The target is a DUF4442 domain-containing protein from Pseudomonadota.

Target sequence: MSQMMQMYQQVGPAQFSAMIGQFAPYFASIAPQFVELRPGYAEVTFPKRREVLNHIGTVHAIALCNAAELAAGTMTDASIPAGHRWIPRGMTVEYLAKATGDVRAVADGSQIDWQATGNLVVPVVAYVDDKPVFRAEITMYVSQA

Starting binder sequence: MKEPVEIMGKNLHEFFPIASEDEYRRMAEEIADSKDPEKAYRRVAKKLKAMGGDFAYRARNVLKIILEYVIKRNQ

Here is the predicted structure of the unmutated complex.
């Protein structure tokens, strides 16, 4: 079990979400809240609020990318074998609809071979009111440490 | 499963290397093992505040989250 996963289990979602914002300040910009973190899955929410809006009053595309990277990164950290490390290498995104409310970003790693090294593609879908508004594929480079 | 105190010492040092892992672990232990965790936090926070800088500020915020965890655990 990764140190990040151990921390999540020990302090719970609310405290873990606050700690992430101190360890990685840019993620705090969206005020994220973890719903769930486990090997092969991460779910993060963030509110529609002034600080994450674009000029037309919907959630900014970059805020959606922020949440996607947070969900994918924490899931990847929780899922890879002990002694492996990861770095993000790229992200492709598709904007499916205007994000007009609070956002739920889901990283689903159920089809990923976490024992593999090299480039792993991590999918994330973001929803508003259970409708998909955004999808990302994040390439994680996994190596033995 | 490792205790939150041990995990926190490693993480605090990794992200805020103004104190050693062992020093951070002892700070977290002082809070977690205290009969008055709020007073323990104030002592630890004063030490970090004296160091100054952004790392000290963020380390204090993480230790405050530990305080909140300890208070809930004791209820």
């Amino acid at each position: 079990m990764s140190q990040m996963m151990q921390m999540y289990q020990q302090v719970g979602p609310a405290q873990f979400s606050a700690m992430i914002g101190q360890f990685a300040p840019y993620f705090a910009s969206i005020a994220p809240q973890f719903v769930e973190l486990r090997p092969g899955y991460a779910e993060v929410t963030f509110p529609k609020r002034r600080e994450v809006l674009n000029h037309i009053g919907t959630v900014h595309a970059i805020a959606l990318c922020n949440a996607a990277e947070l969900a994918a990164g924490t899931m990847t950290d929780a899922s890879i074998p002990a002694g492996h490390r990861w770095i993000p290498r790229g992200m492709t995104v598709e904007y499916l609809a205007k994000a007009t409310g609070d956002v739920r970003a889901v990283a689903d790693g159920s089809q990923i071979d976490w024992q593999a090294t090299g480039n792993l593609v991590v999918p994330v879908v973001a929803y508003v009111d259970d409708k998909p508004v955004f999808r990302a594929e994040i390439t994680m480079y996994v190596s033995q440490a | 499963m490792k205790e939150p105190v041990e995990i926190m010492g490693k993480n605090l040092h990794e992200f805020f290397p103004i104190a050693s892992e062992d020093e951070y672990r002892r700070m977290a232990e002082e809070i977690a093992d205290s009969k008055d965790p709020e007073k323990a936090y104030r002592r630890v926070a004063k030490k970090l505040k004296a160091m100054g800088g952004d790392f000290a500020y963020r380390a204090r915020n993480v230790l405050k989250i530990i305080l909140e965890y300890v208070i809930k655990r004791n209820q």

None of these binders has been made or tested; their structures and binding effects are all predictions.

## Step 1: Arg58→Glu

Is the binder mutation Arg58→Glu a predicted gain, loss, or wash? A large loss. Arg58, on helix 4, hydrogen-bonds to the backbone of target Gln22 and rests against target Pro25. Glutamate cannot donate that bond, which may be why the variant has no reliably modelled binding position. The starting binder remains the parent sequence.

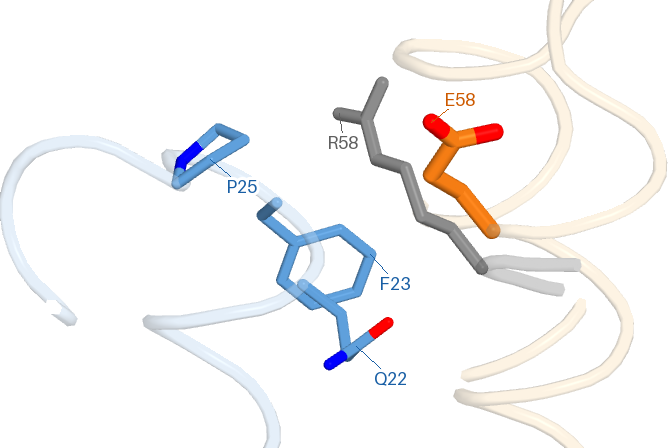
Arg58→Glu near target Gln22, Phe23 and Pro25, with the old side chain gray, the new one orange and target residues blue. These views use one predicted model apiece and draw its polar contacts as dashes; the discussion ignores those that don't recur across predictions.

## Step 2: Glu14→Arg

Up, down, or flat: where does Glu14→Arg send predicted binding? Up. Glu14, on helix 1, has no consistent partner, whereas arginine forms a salt bridge with target Asp77. Offering that acid an opposite charge probably explains the gain. Arg14 joins the parent sequence.

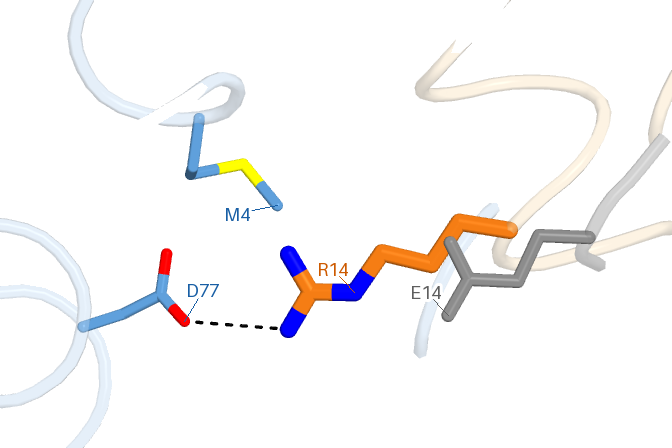
Glu14→Arg with target Met4 and Asp77.

## Step 3: Pro4→Leu

Is the Pro4→Leu variant predicted to be the better binder? Yes, by a wide margin. Proline lies against target Gln10; leucine only grazes target Gln10 and Val11, while binder Glu3 gains a hydrogen bond to that glutamine. These contacts hardly explain so large an effect, though removing proline may let the start of helix 1 settle differently. Leu4 is kept.

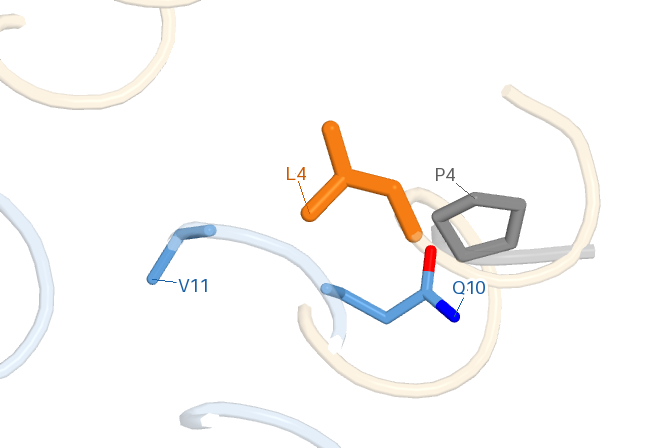
Pro4→Leu beside target Gln10 and Val11.

## Step 4: Tyr69→Val

Would Tyr69→Val be expected to mature affinity? Yes, predicted affinity rises. Valine keeps this helix 4 position against target Val11 and Gln15 but gives up tyrosine's hydrogen bond to the backbone of target Gln10. Binder Arg73 and the Leu4 backbone now bond to that glutamine, perhaps because the smaller residue makes room, although binder Ile66 eases away from target Met19. Val69 is carried forward.

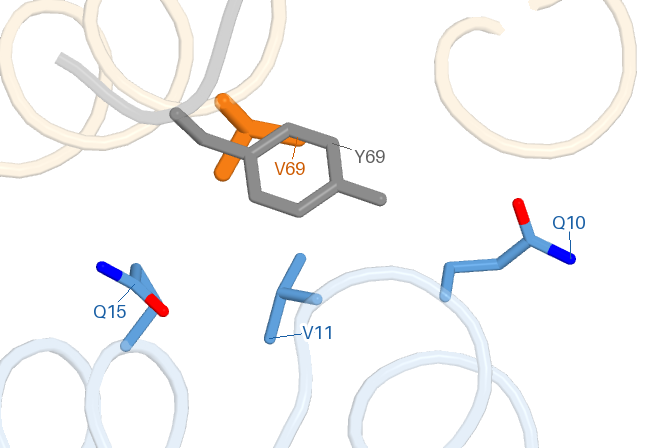
Tyr69→Val with target Gln10, Val11 and Gln15.

## Step 5: Phe15→Tyr

Gain, loss, or wash: what is predicted for Phe15→Tyr? A wash. Either ring reaches from helix 1 to target Phe23, and the added hydroxyl finds no partner on the target. The parent sequence keeps Phe15.

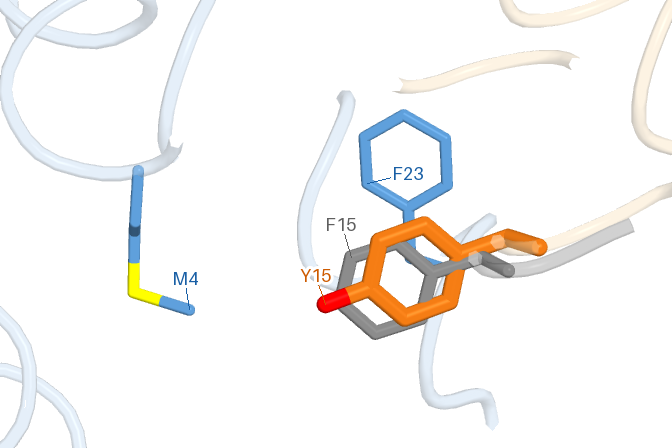
Phe15→Tyr near target Met4 and Phe23.

## Step 6: Arg58→Asp

Does modelled binding go up, down, or stay flat with Arg58→Asp? Down. The short aspartate only brushes target Gln22, losing arginine's backbone hydrogen bond and its contact with target Pro25. Both acids fare worse here, suggesting a need for a long hydrogen-bond donor. Arg58 stays.

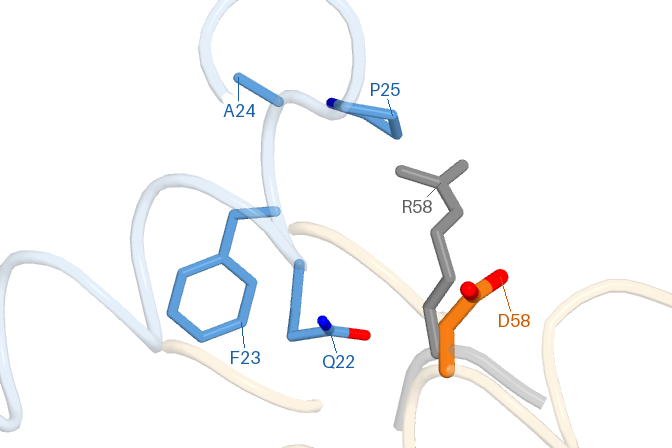
Arg58→Asp with target Gln22, Phe23, Ala24 and Pro25.

## Step 7: Ile7→Trp

Does Ile7→Trp give the better predicted binder? No, a far worse one. From helix 1, isoleucine contacts target Gln3, Gln6, Met7 and Gln10. Tryptophan instead meets target Met7, Met19 and Phe23, apparently crowding out its neighbors: binder Met8 and Asn11 lose target Met7, and binder Val62 loses target Met19. The mutation is dropped.

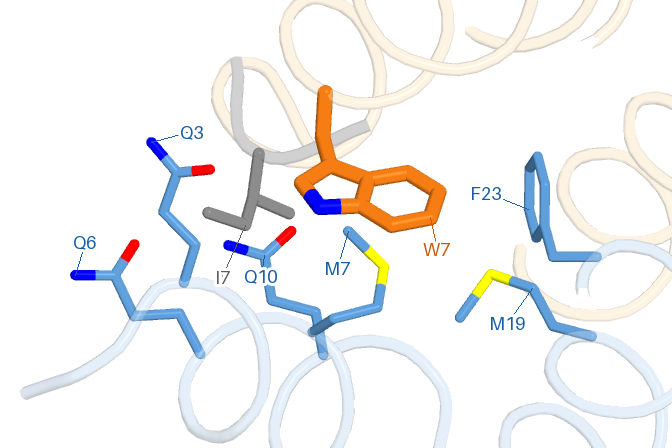
Ile7→Trp among target Gln3, Gln6, Met7, Gln10, Met19 and Phe23.

## Step 8: Val62→Leu

Would Val62→Leu count as affinity-maturing in the predictions? No, it erodes computed affinity. Both helix 4 side chains touch target Met19, Gln22 and Phe23. Binder Asn11 gains a hydrogen bond to target Gln3 and binder Ile66 regains target Met19, but the binder's Leu4 backbone loses its bond to target Gln10. The extra bulk may shift how the helices sit. Val62 stays.

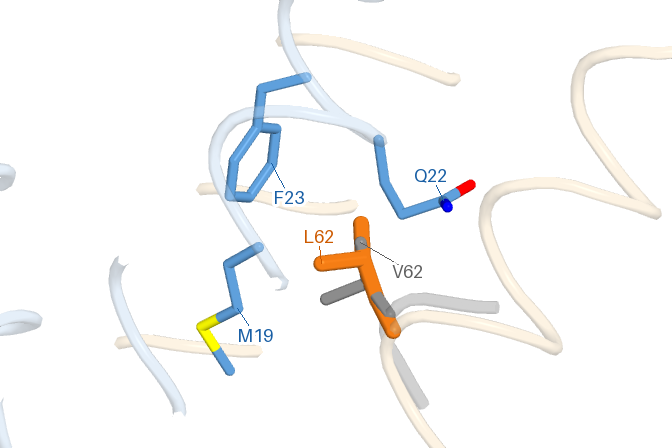
Val62→Leu against target Met19, Gln22 and Phe23.

## Step 9: Phe15→Asp

A quick check on Phe15→Asp: predicted gain, loss, or wash? A heavy loss. Aspartate still touches target Phe23, but shielding a charge from water against that ring is probably costly. Other contacts rearrange, with binder Leu12 reaching the ring and binder Val62 losing target Met19. The parent sequence is unchanged.

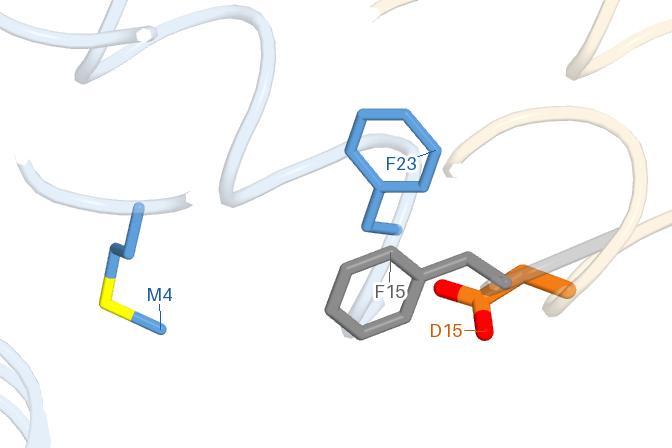
Phe15→Asp near target Met4 and Phe23.

## Step 10: Lys10→Ala

Up, down, or flat: how does Lys10→Ala affect computed binding? Flat. Lysine, on helix 1, leans on target Gln3, which alanine scarcely reaches, so that contact seems to contribute little. The parent sequence retains Lys10.

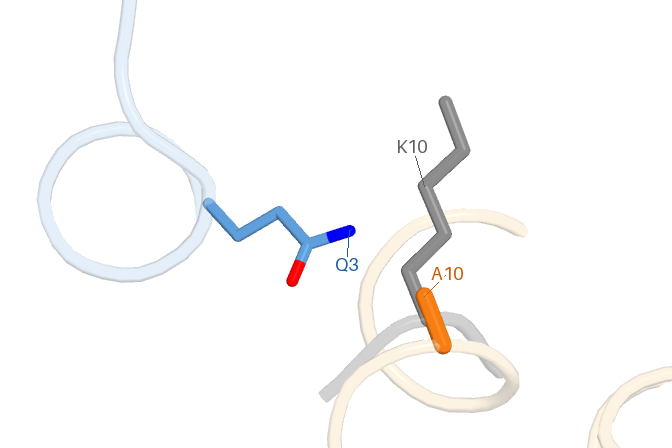
Lys10→Ala beside target Gln3.

## Step 11: Val62→Glu

Is the Val62→Glu variant expected to bind better? No, far worse. Glutamate touches the same target residues as valine, Met19, Gln22 and Phe23, and binder Phe16 even adds a contact with target Gln22. The likely penalty is putting a larger, charged group into a mostly nonpolar spot. Valine is retained.

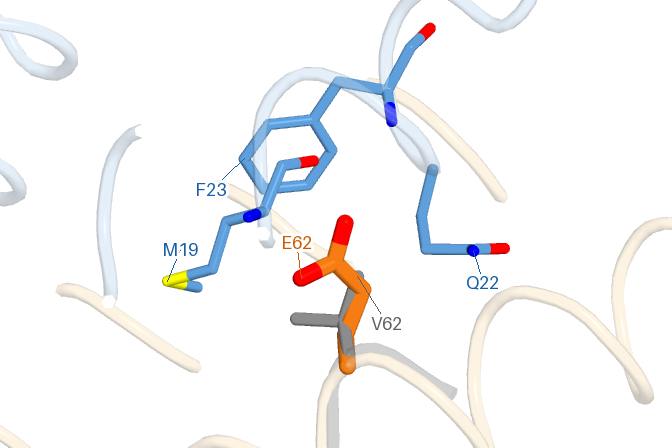
Val62→Glu with target Met19, Gln22 and Phe23.

## Step 12: Glu3→His

Is Glu3→His predicted to mature affinity? No, it stays about flat. Glutamate, near the start of helix 1, only skims target Gln10 in the current parent sequence. Histidine rests against that residue and hydrogen-bonds to target Gln6, but these polar contacts may merely replace ones with water. Glu3 stays.

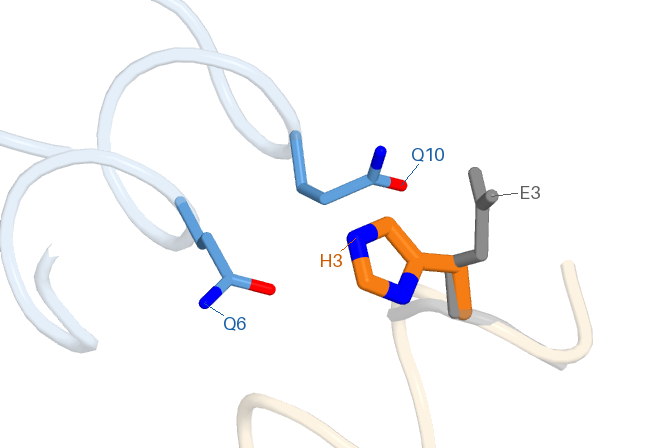
Glu3→His near target Gln6 and Gln10.

## Step 13: Ile7→Arg

Does Ile7→Arg come out as a computed gain, loss, or wash? A large loss. Arginine touches and hydrogen-bonds to target Gln6 but abandons isoleucine's contacts with target Gln3, Met7 and Gln10. The polar bond seems a poor trade for nonpolar cover over the methionine. The mutation is not kept.

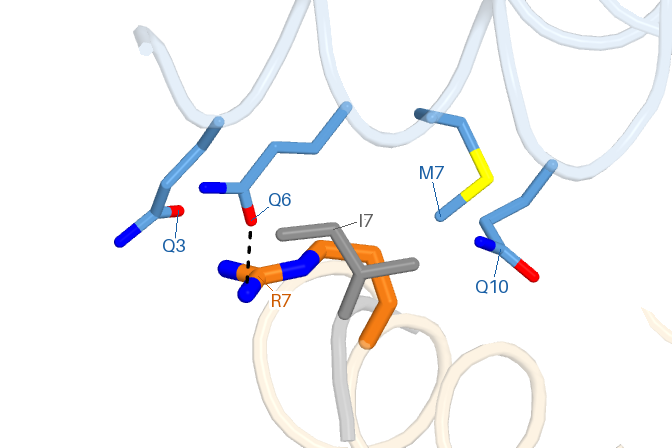
Ile7→Arg with target Gln3, Gln6, Met7 and Gln10.

## Step 14: Phe15→Ile

Is predicted binding up, down, or flat after Phe15→Ile? Flat. Isoleucine contacts target Phe23 as phenylalanine does. Taken with tyrosine and aspartate, this suggests that the position needs hydrophobic surface, with or without a ring. The parent sequence stands.

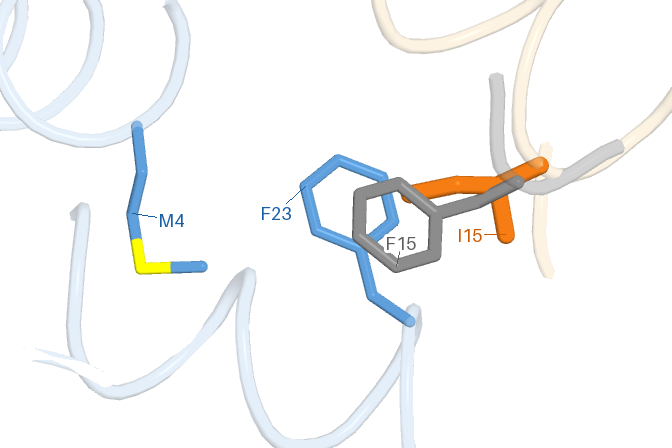
Phe15→Ile beside target Met4 and Phe23.

## Step 15: Met8→Arg

Is Met8→Arg modelled as the better binder? No, as a much worse one. Met8 extends from helix 1 to target Met7 and Met19; with arginine, no dependable bound arrangement emerges. A charge is probably ill suited to those nonpolar side chains. Met8 stays.

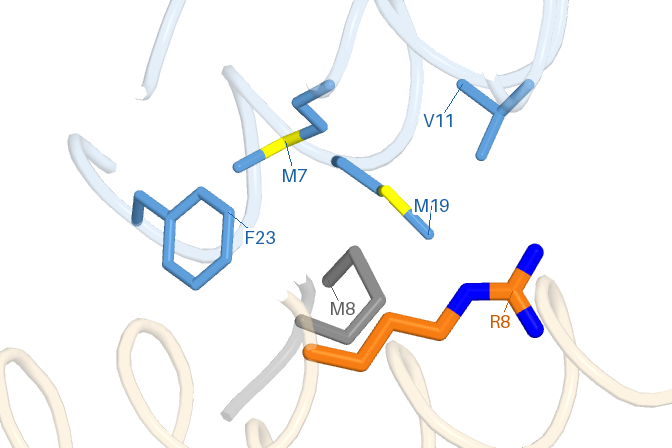
Met8→Arg among target Met7, Val11, Met19 and Phe23.

## Step 16: Ile66→Lys

Should we expect Ile66→Lys to mature affinity? No, predicted affinity falls sharply. Either residue makes only glancing contact from helix 4 with target Met19, so direct contacts do not explain the drop. Lysine may disturb the binder's own packing, consistent with shifts on helix 1, where Leu4 loses its backbone bond to target Gln10 and Ile7 loses target Gln3. The mutation is dropped.

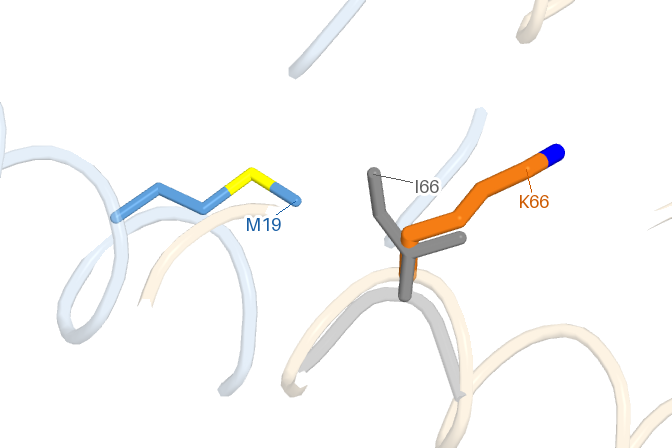
Ile66→Lys near target Met19.

## Step 17: Ile7→Leu/Asn11→Met/Phe15→Tyr/Ile66→Phe

Is Ile7→Leu/Asn11→Met/Phe15→Tyr/Ile66→Phe a predicted gain, loss, or wash? A gain. Leu7 keeps target Gln3, Gln6 and Met7 but lets go of target Gln10. Asn11 touches target Met7 and bonds to the backbone of target Gln3, whereas Met11 lies across target Gln3, Met7 and Phe23. Tyr15 still meets target Phe23, and Phe66, like isoleucine, just grazes target Met19.

Nearby, binder Arg14 gains a hydrogen bond to target Gln3, binder Leu4 trades its backbone bond for packing against target Gln10 and Val11, and binder Met8 loses target Met19. Broader nonpolar coverage may help, but no single mutation can take the credit, and Phe15→Tyr alone is neutral. All four enter the parent sequence.

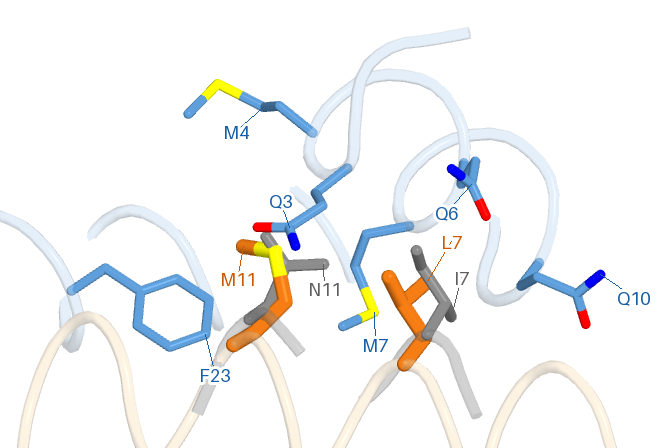
Ile7→Leu/Asn11→Met with target Gln3, Met4, Gln6, Met7, Gln10 and Phe23.

## Step 18: Lys72→Glu

Up, down, or flat: what does Lys72→Glu do to modelled binding? Flat. Both residues barely reach target Gln15 from helix 4, so charge appears to matter little at this edge. Lys72 stays.

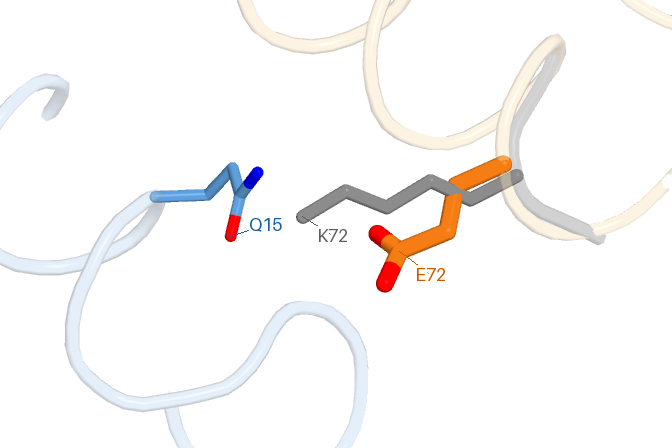
Lys72→Glu beside target Gln15.

## Step 19: Met11→Phe

Is the Met11→Phe variant predicted to bind better? No, comparably. Phenylalanine keeps target Gln3, Met7 and Phe23 and adds target Met4, while binder Met8 switches from target Met7 to Met19. Either large hydrophobic residue seems to serve. The parent sequence keeps Met11.

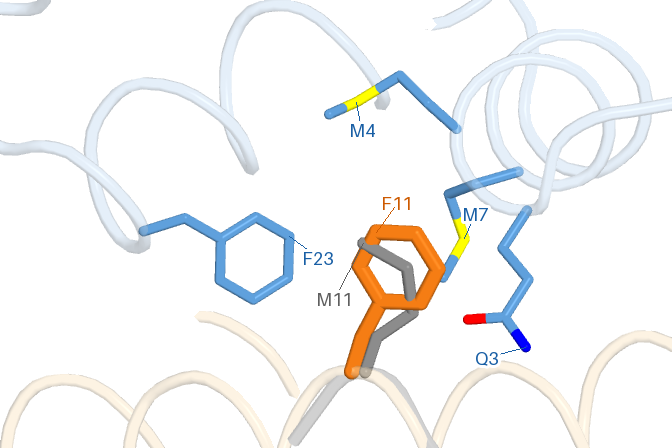
Met11→Phe with target Gln3, Met4, Met7 and Phe23.

## What the predictions favor

The best design carries Pro4→Leu/Ile7→Leu/Asn11→Met/Glu14→Arg/Phe15→Tyr/Ile66→Phe/Tyr69→Val. It has a confidently modelled interface and is predicted to bind far better than the starting binder.

Final sequence: MKELVELMGKMLHRYFPIASEDEYRRMAEEIADSKDPEKAYRRVAKKLKAMGGDFAYRARNVLKIFLEVVIKRNQ

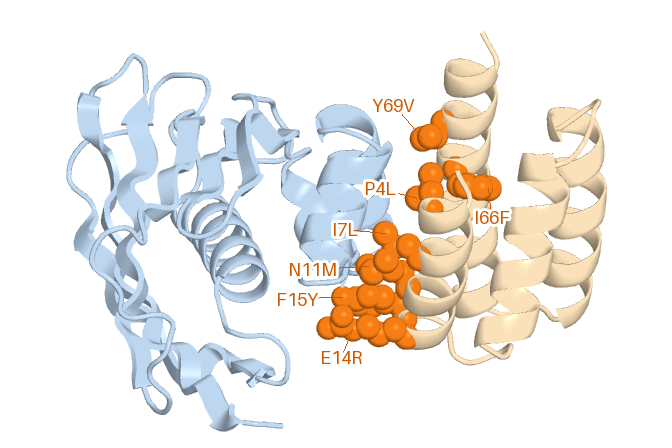
The final complex, with the target pale blue, the binder pale orange and side chains that differ from the start as orange spheres.

The predictions favor hydrophobic side chains on binder helices 1 and 4 covering target Met7, Val11, Met19 and Phe23. On helix 1, that means leucine over proline at 4, isoleucine or leucine at 7, methionine at 8, methionine or phenylalanine at 11, and phenylalanine, tyrosine or isoleucine at 15. On helix 4, it means valine at 62 and 69 and a nonpolar residue at 66. Binder Phe16 and Ile65 also line this patch, though neither is varied.

Around the patch, the favored binder residues are hydrogen-bond donors: Arg58 for the backbone of target Gln22, and Arg14 for target Asp77 or, in the final model, target Gln3. Binder Asn61 and Arg73, also unvaried, bond to target Gln22 and Gln10 respectively. The mutations tried at binder positions 3, 10 and 72 make little difference.

The predictions disfavor charge at binder positions 7, 8, 15, 62 and 66, an acid at 58, and extra bulk at 7 or 62, even when the variant picks up new contacts.